# A minibinder at the helical face of a corrinoid adenosyltransferase

The target is a corrinoid adenosyltransferase from Candidatus Roizmanbacteria, possibly one domain of the full sequence. Enzymes of this family attach an adenosyl group to the cobalt of vitamin B12-type cofactors.

Target sequence: MKVTTKKGDTGTTTLFNQAGIPKHDPLIMLIGENDEAQSFLGLLKTALTDPDIQAYLTDLQRHIYQMMGELSHGPKVPELLLAQWLTELEKREEALLARTPIGNKFIIPGENKKEAWCHVARTAVRRLERNYSHYAAGNPEVKKFIPFINRLSDYLFILGRSYTV

The binder is a 70-residue minibinder, a small protein of three helices joined by loops.

Starting binder sequence: QDLYDIKIDEGSLFTLSEEERKEILKSFAKYMKERGYSDEEIKKHFKEWLRTGSNEIFDDFIIYMVRKIV

Predicted structure:
Amino acid sequence: MKVTTKKGDTGTTTLFNQAGIPKHDPLIMLIGENDEAQSFLGLLKTALTDPDIQAYLTDLQRHIYQMMGELSHGPKVPELLLAQWLTELEKREEALLARTPIGNKFIIPGENKKEAWCHVARTAVRRLERNYSHYAAGNPEVKKFIPFINRLSDYLFILGRSYTV
Amino acid sequence: QDLYDIKIDEGSLFTLSEEERKEILKSFAKYMKERGYSDEEIKKHFKEWLRTGSNEIFDDFIIYMVRKIV
């Protein structure tokens, strides 16, 4: 460990993975899955036209970057902040549901581009959740993020349905 | 008067040891000085981040550091 407050065993060298953990390490692979998921949120953002939803997608991308920061030994995301992220997701999902007559009918993804891109982002987020669950088996500290990731996929589903009505 | 003597205020959202806070601030200050920010600006943004968990400049620092990994 090449760091920090002192010699070899300080916190600074490990901060943001400055010690250079190999790219095939499961931690680096999980960080990469976060990066892909936030990138799909970015792509979705460019496909949508509602400025409030676009700004919120940017907020969600920043939240995922903060999660990647913690994974890379940066500042840990406080539980209170994570709860605030979750509360906002749930509030926005509720608002969408109130405006979206869902019905009982299954609709195969691909009715239009906005809805289709919501589903692409949703499935990327669902893959991210599976990777977190896998990694959490040996690293329980990351379990705290799973409720947020799960709710994010729910939000993206409802957002996609809002474009089919 | 030292930049690194910033104390955690009441209402900080983060529970950080003094060592953790100084190490994070040292890294953030390096990032900010490389971009021409004054010590006063560095203190302002760091304190806001500690208090709220959100600061656009500090978030950009996190993104910058993480992008080197991926």
């Amino acid at each position: 460990m090449k760091v920090t407050t002192k010699k070899g065993d300080t916190g600074t060298t490990t901060l943001f993975n400055q010690a250079g953990i190999p790219k095939h390490d499961p931690l680096i692979m999980l960080i990469g899955e976060n990066d892909e998921a936030q990138s799909f949120l970015g792509l979705l953002k460019t496909a949508l036209t509602d400025p409030d939803i676009q700004a919120y997608l940017t907020d969600l991308q920043r939240h995922i970057y903060q999660m990647m920061g913690e994974l890379s030994h940066g500042p840990k995301v406080p539980e209170l902040l994570l709860a605030q992220w979750l509360t906002e997701l749930e509030k926005r999902e509720e608002a969408l549901l109130a405006r979206t007559p869902i019905g009982n009918k299954f609709i195969i993804p691909g009715e239009n581009k906005k809805e289709a891109w919501c589903h692409v982002a949703r499935t990327a987020v669902r893959r991210l959740e599976r990777n977190y669950s896998h990694y959490a088996a040996g690293n329980p500290e990351v379990k705290k993020f799973i409720p947020f990731i799960n709710r994010l996929s729910d939000y993206l589903f409802i957002l996609g349905r809002s474009y089919t009505v | 008067q030292d930049l690194y003597d910033i104390k955690i205020d009441e209402g900080s959202l983060f529970t950080l040891s003094e060592e953790e806070r100084k190490e994070i601030l040292k890294s953030f200050a390096k990032y900010m000085k490389e971009r021409g920010y004054s010590d006063e600006e560095i203190k302002k943004h760091f304190k806001e981040w500690l208090r709220t968990g959100s600061n656009e400049i500090f978030d950009d620092f996190i993104i910058y550091m993480v992008r080197k990994i991926v």

The structures and the binding outcomes below are all computed, and no experiment has yet tested them.

## The site

The site combines helices and loops of the target. Its helices offer greasy side chains, among them Leu27, Ile28, Ile31, Leu80 and Leu81, alongside the more polar Arg62, Tyr65 and Gln66. A loop running from His73 to Pro78 adds a proline at each end of its Pro75-Lys76-Val77-Pro78 stretch.

The starting binder meets this surface mostly through helix 3 and the loop around Leu13 and Phe14. Its Glu56 and Asp60 form salt bridges with target Arg62, while Asp59 and the backbone of Gly53 hydrogen-bond to target Gln66. Each round below applies its replacements to the parent, the best design so far.

## p.Trp49Phe

With p.Trp49Phe in helix 2, the binder is more likely to bind than the starting design, by the model, and it becomes the parent. Trp49 lies against target Pro75. Phe49 keeps that contact and adds target Gln66, while binder Phe14 newly reaches Lys76, Val77 and Leu81. A plausible reason is that the smaller aromatic ring still suits the proline while letting its neighbors settle closer.

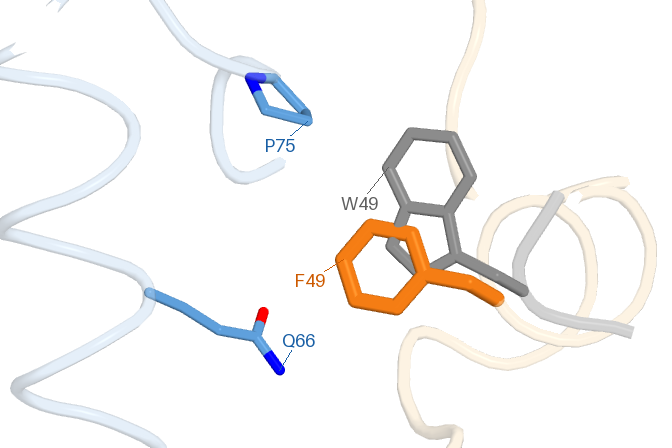
p.Trp49Phe beside target Gln66 and Pro75, with the old side chain in gray, the new one in orange and the target's residues in blue. Only one of the repeated predictions is pictured each time, with dashes for its possible hydrogen bonds; the discussion ignores those that don't recur across predictions.

## p.Leu16Tyr

The replacement p.Leu16Tyr, in the loop before helix 1, scores below the parent, which stays in place. Leu16 has no steady target contact. Tyr16 gains two: it touches target Pro75, and its side chain hydrogen-bonds to the backbone of Lys76. Binder Phe14, however, loses Pro75, Lys76 and Val77. The bulkier residue perhaps competes with Phe14 for the same loop, so that new contacts replace good ones.

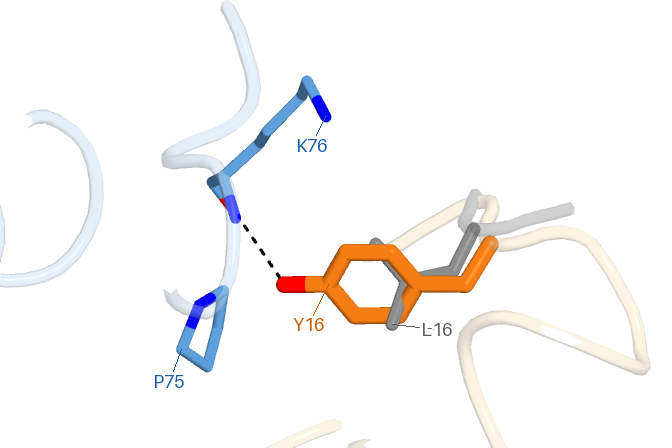
p.Leu16Tyr beside target Pro75 and Lys76.

## p.Val70Ile

At the end of the chain, p.Val70Ile is level with the parent by the score, and it is not carried forward. Val70 touches target Ile31, Asp35 and Met68; Ile70 keeps the first two and loses Met68. Nearby binder Ile69 also loses its contact with Ile31. The two side chains are both aliphatic and close in size, which may be why so little changes.

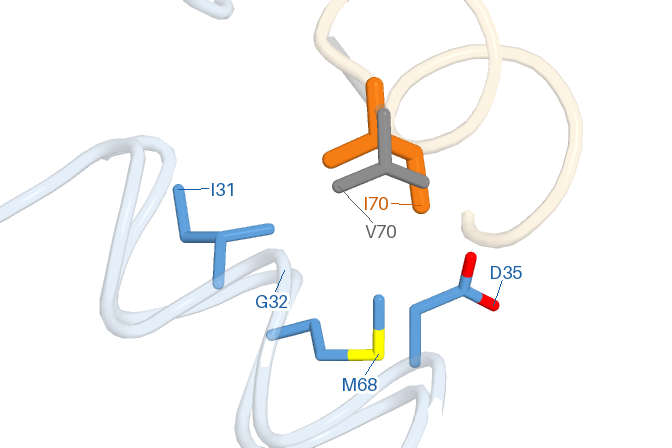
p.Val70Ile beside target Ile31, Gly32, Asp35 and Met68.

## p.Leu16Arg/Arg35Ala/Ile63Lys/Val66Ile

The joint replacement p.Leu16Arg/Arg35Ala/Ile63Lys/Val66Ile is far inferior to the parent by the score, and the parent stands. Arg16 does find partners, hydrogen-bonding through its side chain to the backbone of target Glu70 and Gly74, but it sits close to Lys76. Lys63 still touches target Tyr65, yet lies near Arg62. Placing positive charge beside positive charge twice is a likely cost. Ile66 keeps the contacts of Val66, and residue 35 has almost none to lose. The round cannot divide the blame among the four.

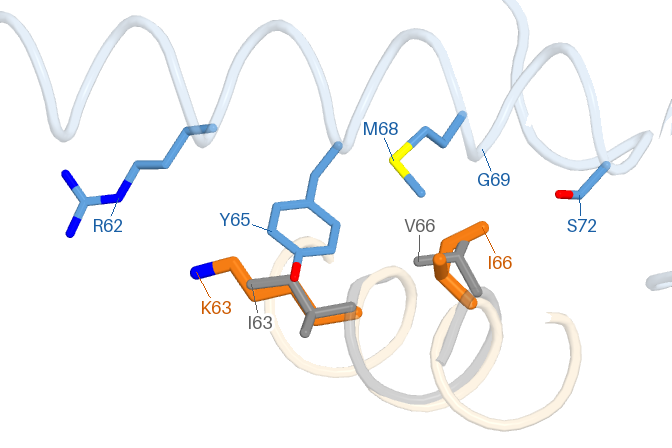
p.Val66Ile and p.Ile63Lys beside target Arg62, Tyr65, Met68, Gly69 and Ser72.

## p.Phe14Tyr/Glu23Phe/Ser27Gly/Phe61Met

Together, p.Phe14Tyr/Glu23Phe/Ser27Gly/Phe61Met make a binder less likely to bind than the parent, by the model, so none is kept. Tyr14 gains a hydrogen bond to target Gln66 and keeps every contact of Phe14 except Lys76. Phe23 only brushes Phe16 and His73 of the target, Gly27 touches nothing steadily, and Met61 still meets Phe16. Elsewhere, binder Phe49, Asp59 and Ile62 all lose Gln66. That loss may matter, but no single replacement can be held responsible.

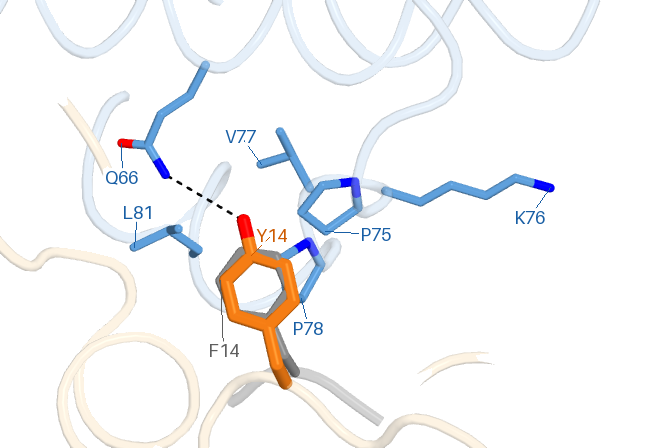
p.Phe14Tyr beside target Gln66, Pro75, Lys76, Val77, Pro78 and Leu81.

## p.Leu13Ala/Phe14Met/Leu16Gln/Glu23Arg

The set p.Leu13Ala/Phe14Met/Leu16Gln/Glu23Arg scores far below the parent, which remains unchanged. Ala13 gives up target Leu80 and Leu81 for Pro78, and Met14 retains only Pro75 of the five residues that Phe14 touches. Gln16 adds side-chain hydrogen bonds to the backbone of Gly74 and Lys76, and Arg23 rests against Asn17. The polar gains probably do not repay the lost hydrophobic contact, though the replacements are not separated.

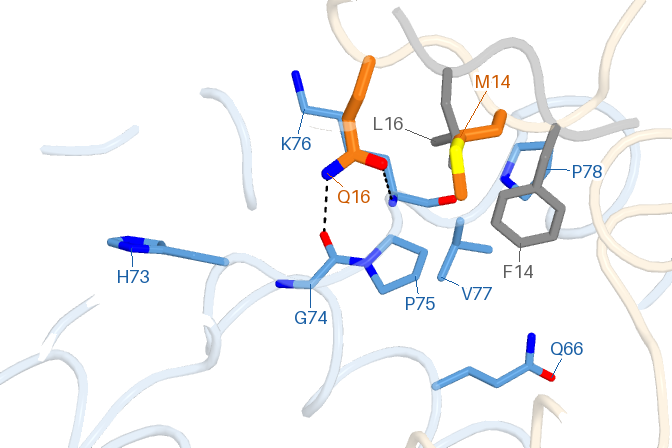
p.Phe14Met and p.Leu16Gln beside target Gln66, His73, Gly74, Pro75, Lys76, Val77 and Pro78.

## p.Phe14Tyr/Glu23Arg

The pair p.Phe14Tyr/Glu23Arg is superior to the parent by the score, and both replacements are carried forward. Tyr14 keeps all the contacts of Phe14, from target Pro75 to Leu81, and adds a hydrogen bond to Gln66. In helix 1, Glu23 grazes target Asn17; Arg23 lies firmly against it and hydrogen-bonds through its side chain to the backbone of His73. Added polar contacts at no hydrophobic cost may explain the gain, but the share of each replacement is unknown.

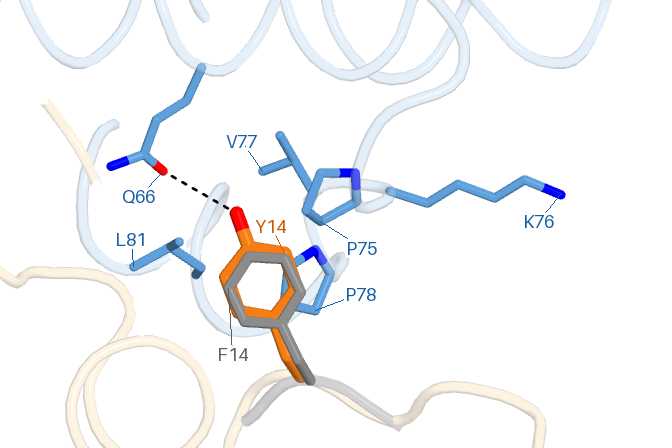
p.Phe14Tyr beside target Gln66, Pro75, Lys76, Val77, Pro78 and Leu81.

## p.Arg23Pro

Replacing the new arginine, p.Arg23Pro scores below the parent, and Arg23 stays. Pro23 has no steady contact with the target, so both the contact with Asn17 and the hydrogen bond to the backbone of His73 disappear. Proline's short, nonpolar side chain cannot stand in for arginine's long, polar one, which is probably part of the loss.

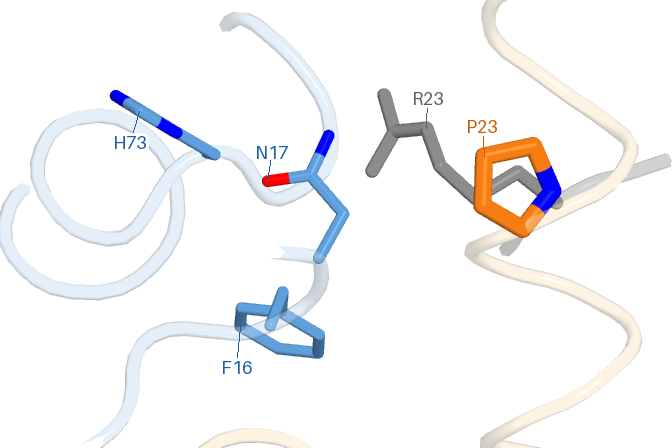
p.Arg23Pro beside target Phe16, Asn17 and His73.

## p.Gly53Glu/Asp59Val/Arg67Tyr/Ile69Met

The combination p.Gly53Glu/Asp59Val/Arg67Tyr/Ile69Met is much less likely to bind than the parent, by the model, and is dropped. In the parent, the backbone of Gly53 and the residue Asp59 both hydrogen-bond to target Gln66, Arg67 hydrogen-bonds to Tyr65, and Ile69 sits among Leu15, Ile28, Ile31 and Ser72. For the new binder the model finds no placement it can trust, so there are no new contacts to compare, and the cause stays open.

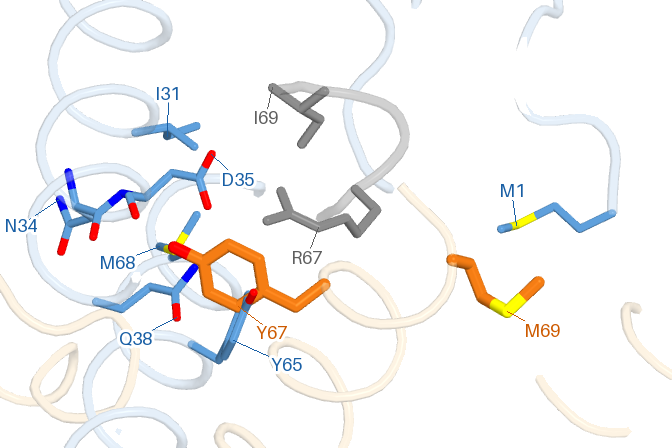
p.Ile69Met and p.Arg67Tyr, laid onto the earlier design's pose, beside target Met1, Ile31, Asn34, Asp35, Gln38, Tyr65 and Met68.

## p.Ile24His/Met65Gln/Ile69Phe/Val70Glu

With p.Ile24His/Met65Gln/Ile69Phe/Val70Glu, the binder scores above the parent, and all four replacements are carried forward. Phe69 shows the broadest change: it touches target Ile21, Leu27, Ile28, Ile31, Ser72 and His73, and its backbone hydrogen-bonds to Asn17. His24 keeps Pro75 and adds Gly74. Not everything improves, since Gln65 loses Phe16, Glu70 lies near the like-charged Asp35, and Tyr14 and Arg23 lose their hydrogen bonds. A large aromatic ring in a greasy pocket is the likeliest benefit, though this round alone does not prove it.

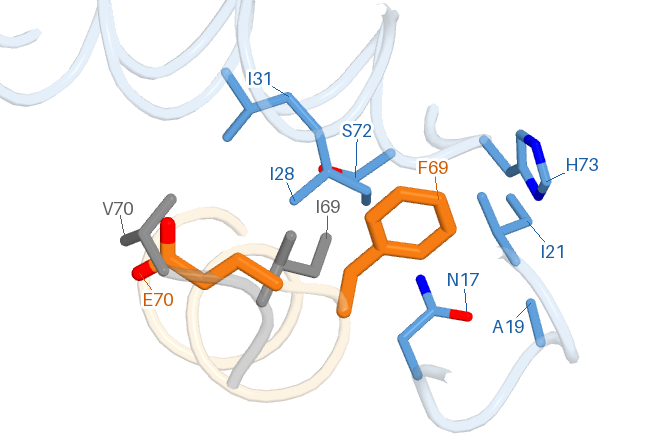
p.Ile69Phe and p.Val70Glu beside target Asn17, Ala19, Ile21, Ile28, Ile31, Ser72 and His73.

## p.Glu56Asp

In helix 3, p.Glu56Asp is far inferior to the parent by the score, and Glu56 stays. Asp56 carries the same charge on a shorter side chain, and its salt bridge with target Arg62 is still present in the model. The visible differences lie elsewhere: Phe69 loses Ile21, Leu27 and its backbone hydrogen bond to Asn17. The contacts do not show how so small a replacement leads there.

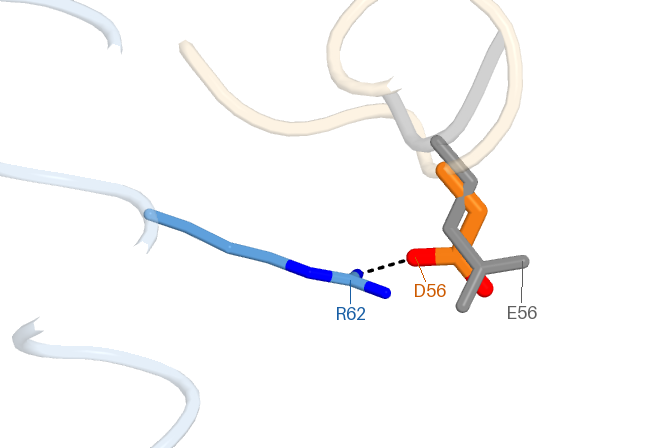
p.Glu56Asp beside target Arg62.

## p.Phe58Leu/Ile62Met/Arg67Gly/Phe69Met

The four replacements p.Phe58Leu/Ile62Met/Arg67Gly/Phe69Met leave the binder scoring far below the parent, which is retained. Leu58 loses target Pro75, a contact that Met62 picks up while giving up Gln66. Arg67 contributes little in the parent, and Gly67 nothing. Met69 touches Leu15, Phe16 and Ser72 but leaves Ile21, Leu27, Ile28 and Ile31. Losing two aromatic rings from the interface may be costly, although the separate effects cannot be told apart.

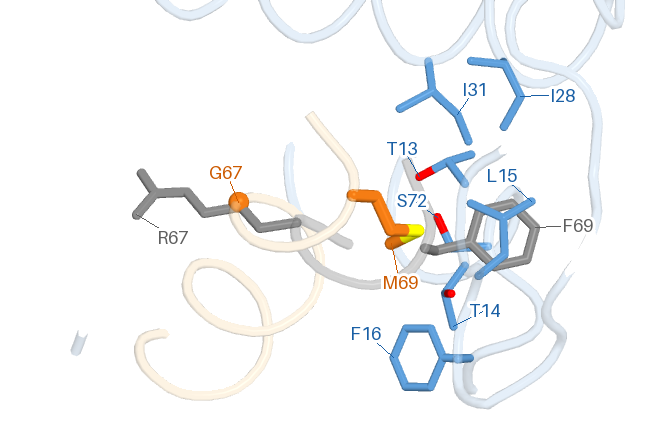
p.Phe69Met and p.Arg67Gly beside target Thr13, Thr14, Leu15, Phe16, Ile28, Ile31 and Ser72.

## p.Tyr14Phe/Arg23Glu/His24Ile/Phe69Ile

The set p.Tyr14Phe/Arg23Glu/His24Ile/Phe69Ile, which restores the starting residue at four positions, is less likely to bind than the parent, by the model. The parent is kept. Phe14 has exactly the contacts of Tyr14, and position 23 has no steady contact before or after. Ile24 loses target Gly74 but keeps Pro75. Ile69 shrinks to Ile31 and Ser72, the largest loss of contact among the four, which hints at its importance without isolating it.

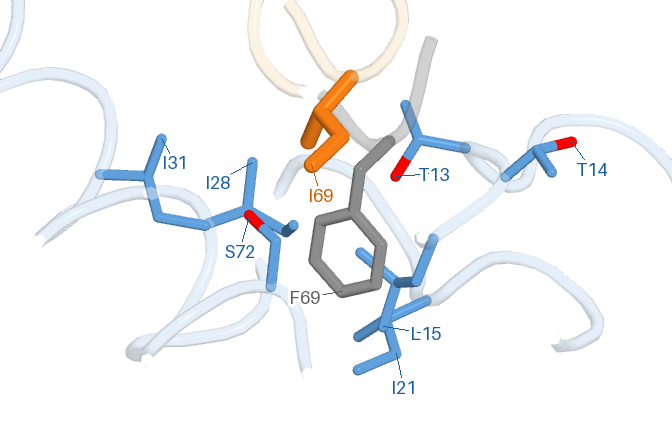
p.Phe69Ile beside target Thr13, Thr14, Leu15, Ile21, Ile28, Ile31 and Ser72.

## p.Phe69Ile

Made alone, p.Phe69Ile is inferior to the parent by the score, and Phe69 remains. Ile69 touches only target Leu15 and Ile31, and the backbone hydrogen bond to Asn17 is gone. Arg23 regains its hydrogen bond to the backbone of His73 and Asp60 its salt bridge with Arg62, apparently without making up the difference. Isoleucine is just as greasy but smaller, so it probably fills the pocket less well.

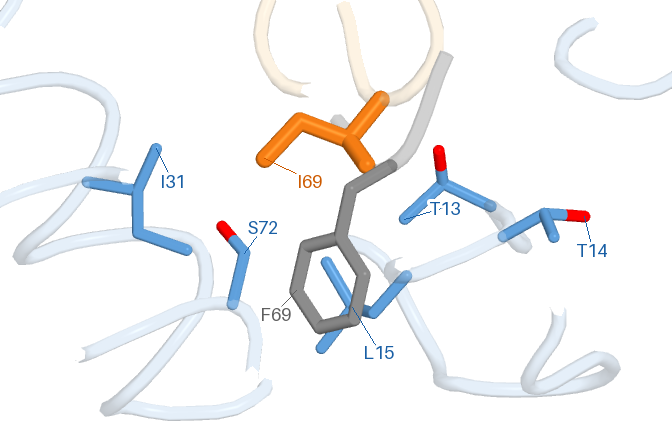
p.Phe69Ile, with the old binder laid onto the new pose, beside target Thr13, Thr14, Leu15, Ile31 and Ser72.

## p.Leu13Gln

In the loop before helix 1, p.Leu13Gln scores far below the parent, so Leu13 stays. Leu13 sits against target Leu80 and Leu81, whereas Gln13 makes only slight contact with Pro78, Leu81 and Gln84. Tyr14 regains its hydrogen bond to Gln66, but Ile62 loses that same residue. A polar side chain facing two leucines is a reasonable explanation for the drop.

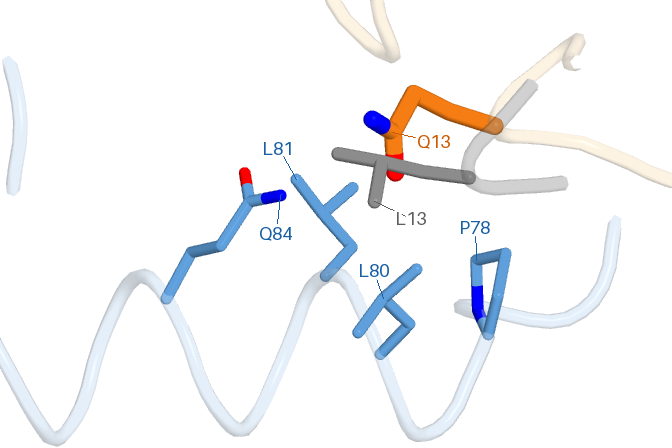
p.Leu13Gln beside target Pro78, Leu80, Leu81 and Gln84.

## p.Glu56Asn/Lys68Arg

The pair p.Glu56Asn/Lys68Arg is much less likely to bind than the parent, by the model, and neither replacement is kept. Asn56 has no charge, so the salt bridge with target Arg62 becomes a faint touch. Arg68 leaves Gln18 and comes near the like-charged Lys7. Phe69 again loses Asn17, Ile21 and Leu27. Both charge changes look unfavorable, and the round does not say which weighs more.

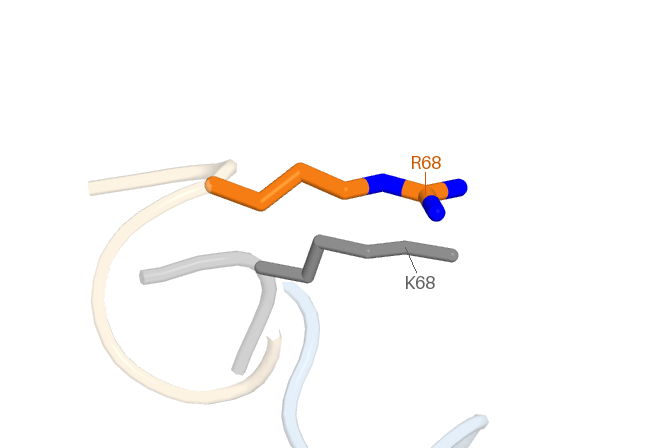
p.Lys68Arg, with the old binder laid onto the new pose and no target residue close enough to be drawn.

## p.His24Thr

In helix 1, p.His24Thr scores below the parent, and His24 is retained. Thr24 still meets target Pro75 but no longer Gly74, as might be expected of a smaller side chain. Phe69 also loses Asn17, Ile21 and Leu27, while Tyr14 regains its hydrogen bond to Gln66, and Phe61 and Gln65 reach Phe16. Why Phe69 responds to a replacement in another helix is not clear from the contacts.

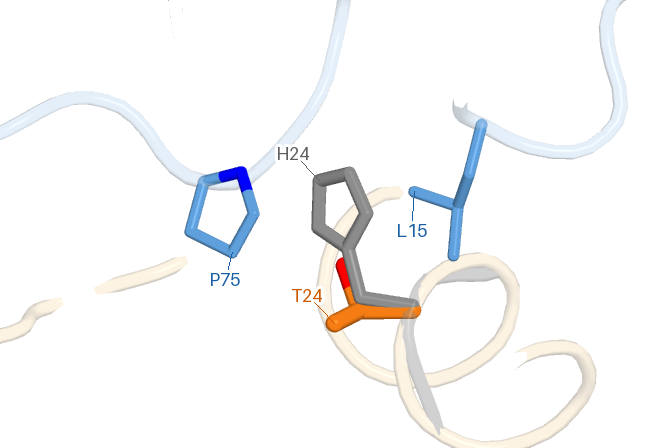
p.His24Thr, with the old binder laid onto the new pose, beside target Leu15 and Pro75.

## p.Phe69Ala

The replacement p.Phe69Ala makes a binder inferior to the parent by the score, and Phe69 is kept. Ala69 touches only target Leu15, with its backbone now hydrogen-bonding to Thr13 instead of Asn17. Asp60 gains a salt bridge with Arg62, and Gln65 reaches Phe16. Alanine is probably too small to fill the space the ring occupies.

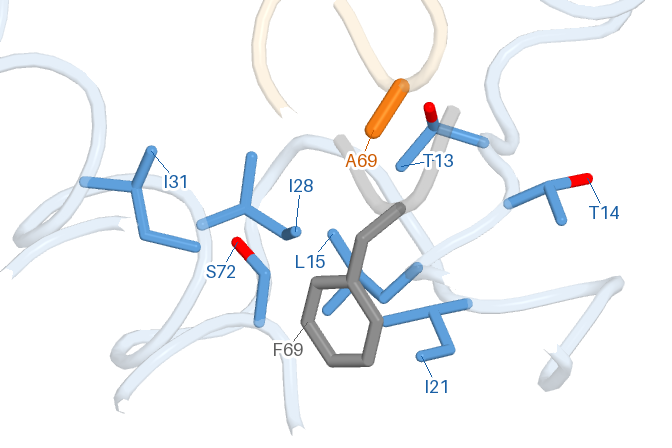
p.Phe69Ala beside target Thr13, Thr14, Leu15, Ile21, Ile28, Ile31 and Ser72.

## p.Tyr14Thr/Ile63Phe/Lys68Trp/Phe69Gln

Combined, p.Tyr14Thr/Ile63Phe/Lys68Trp/Phe69Gln score far below the parent, which stands. The whole binder shifts on the target. Thr14 has no steady contact, and Gln69 exchanges the greasy pocket for a hydrogen bond to target Ser72. Phe63 gains Arg62 and Gln66 beside Tyr65, while Trp68 moves from Gln18 to Val3. Replacing two interface aromatics with small or polar side chains is a likely cost, but the shift blurs any finer reading.

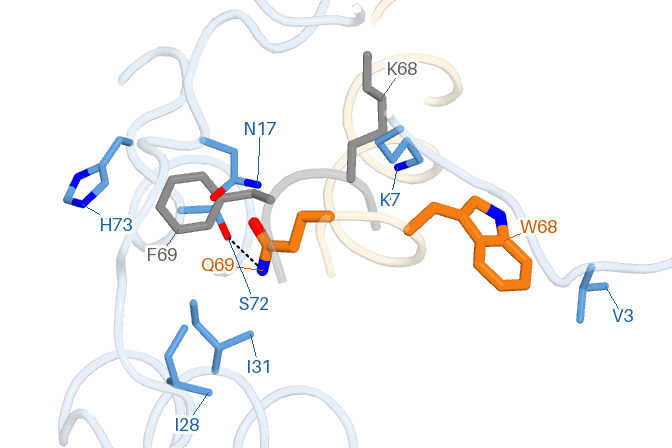
p.Phe69Gln and p.Lys68Trp beside target Val3, Lys7, Asn17, Ile28, Ile31, Ser72 and His73.

## The best design

The best design is the parent established by p.Ile24His/Met65Gln/Ile69Phe/Val70Glu, which also carries p.Trp49Phe and p.Phe14Tyr/Glu23Arg. It scores far above the starting binder, and the model places its interface with confidence.

Final binder sequence: QDLYDIKIDEGSLYTLSEEERKRHLKSFAKYMKERGYSDEEIKKHFKEFLRTGSNEIFDDFIIYQVRKFE

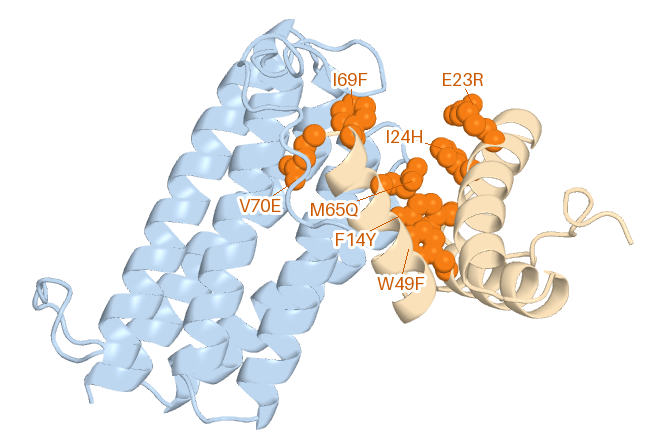
The whole final complex, with the target in pale blue, the binder in pale orange and the side chains that differ from the start as orange spheres.

## What this target wants from a binder

The predictions favor a large aromatic residue at position 69, set among target Ile21, Leu27, Ile28 and Ile31. Isoleucine and alanine each score lower there on their own; methionine and glutamine also appear in losing sets, but never alone.

Position 13 favors a greasy side chain against Leu80 and Leu81, and glutamine there is strongly disfavored. Position 14 seems to want an aromatic ring along the Pro75 to Pro78 loop. Whether tyrosine truly beats phenylalanine is unresolved, because the two are never compared alone. At position 49, phenylalanine is favored over tryptophan.

Position 56 favors glutamate facing Arg62: even aspartate, with the same charge, scores far lower. At position 24, histidine is favored over threonine, while its advantage over isoleucine is untested in isolation. Arginine at position 23 outscores proline in the earlier parent, but it has no steady contact in the final design.

Some things look best avoided. Tyrosine at position 16 gains contacts yet scores lower, apparently at the expense of Phe14. Positive charge near Lys76, Arg62 or Lys7 appears only in sets that score far lower, so caution is sensible, but proof is lacking. Glu70 near Asp35 is a reminder that a winning set can carry a doubtful member. The broader lesson is to judge a new contact by what its neighbors lose.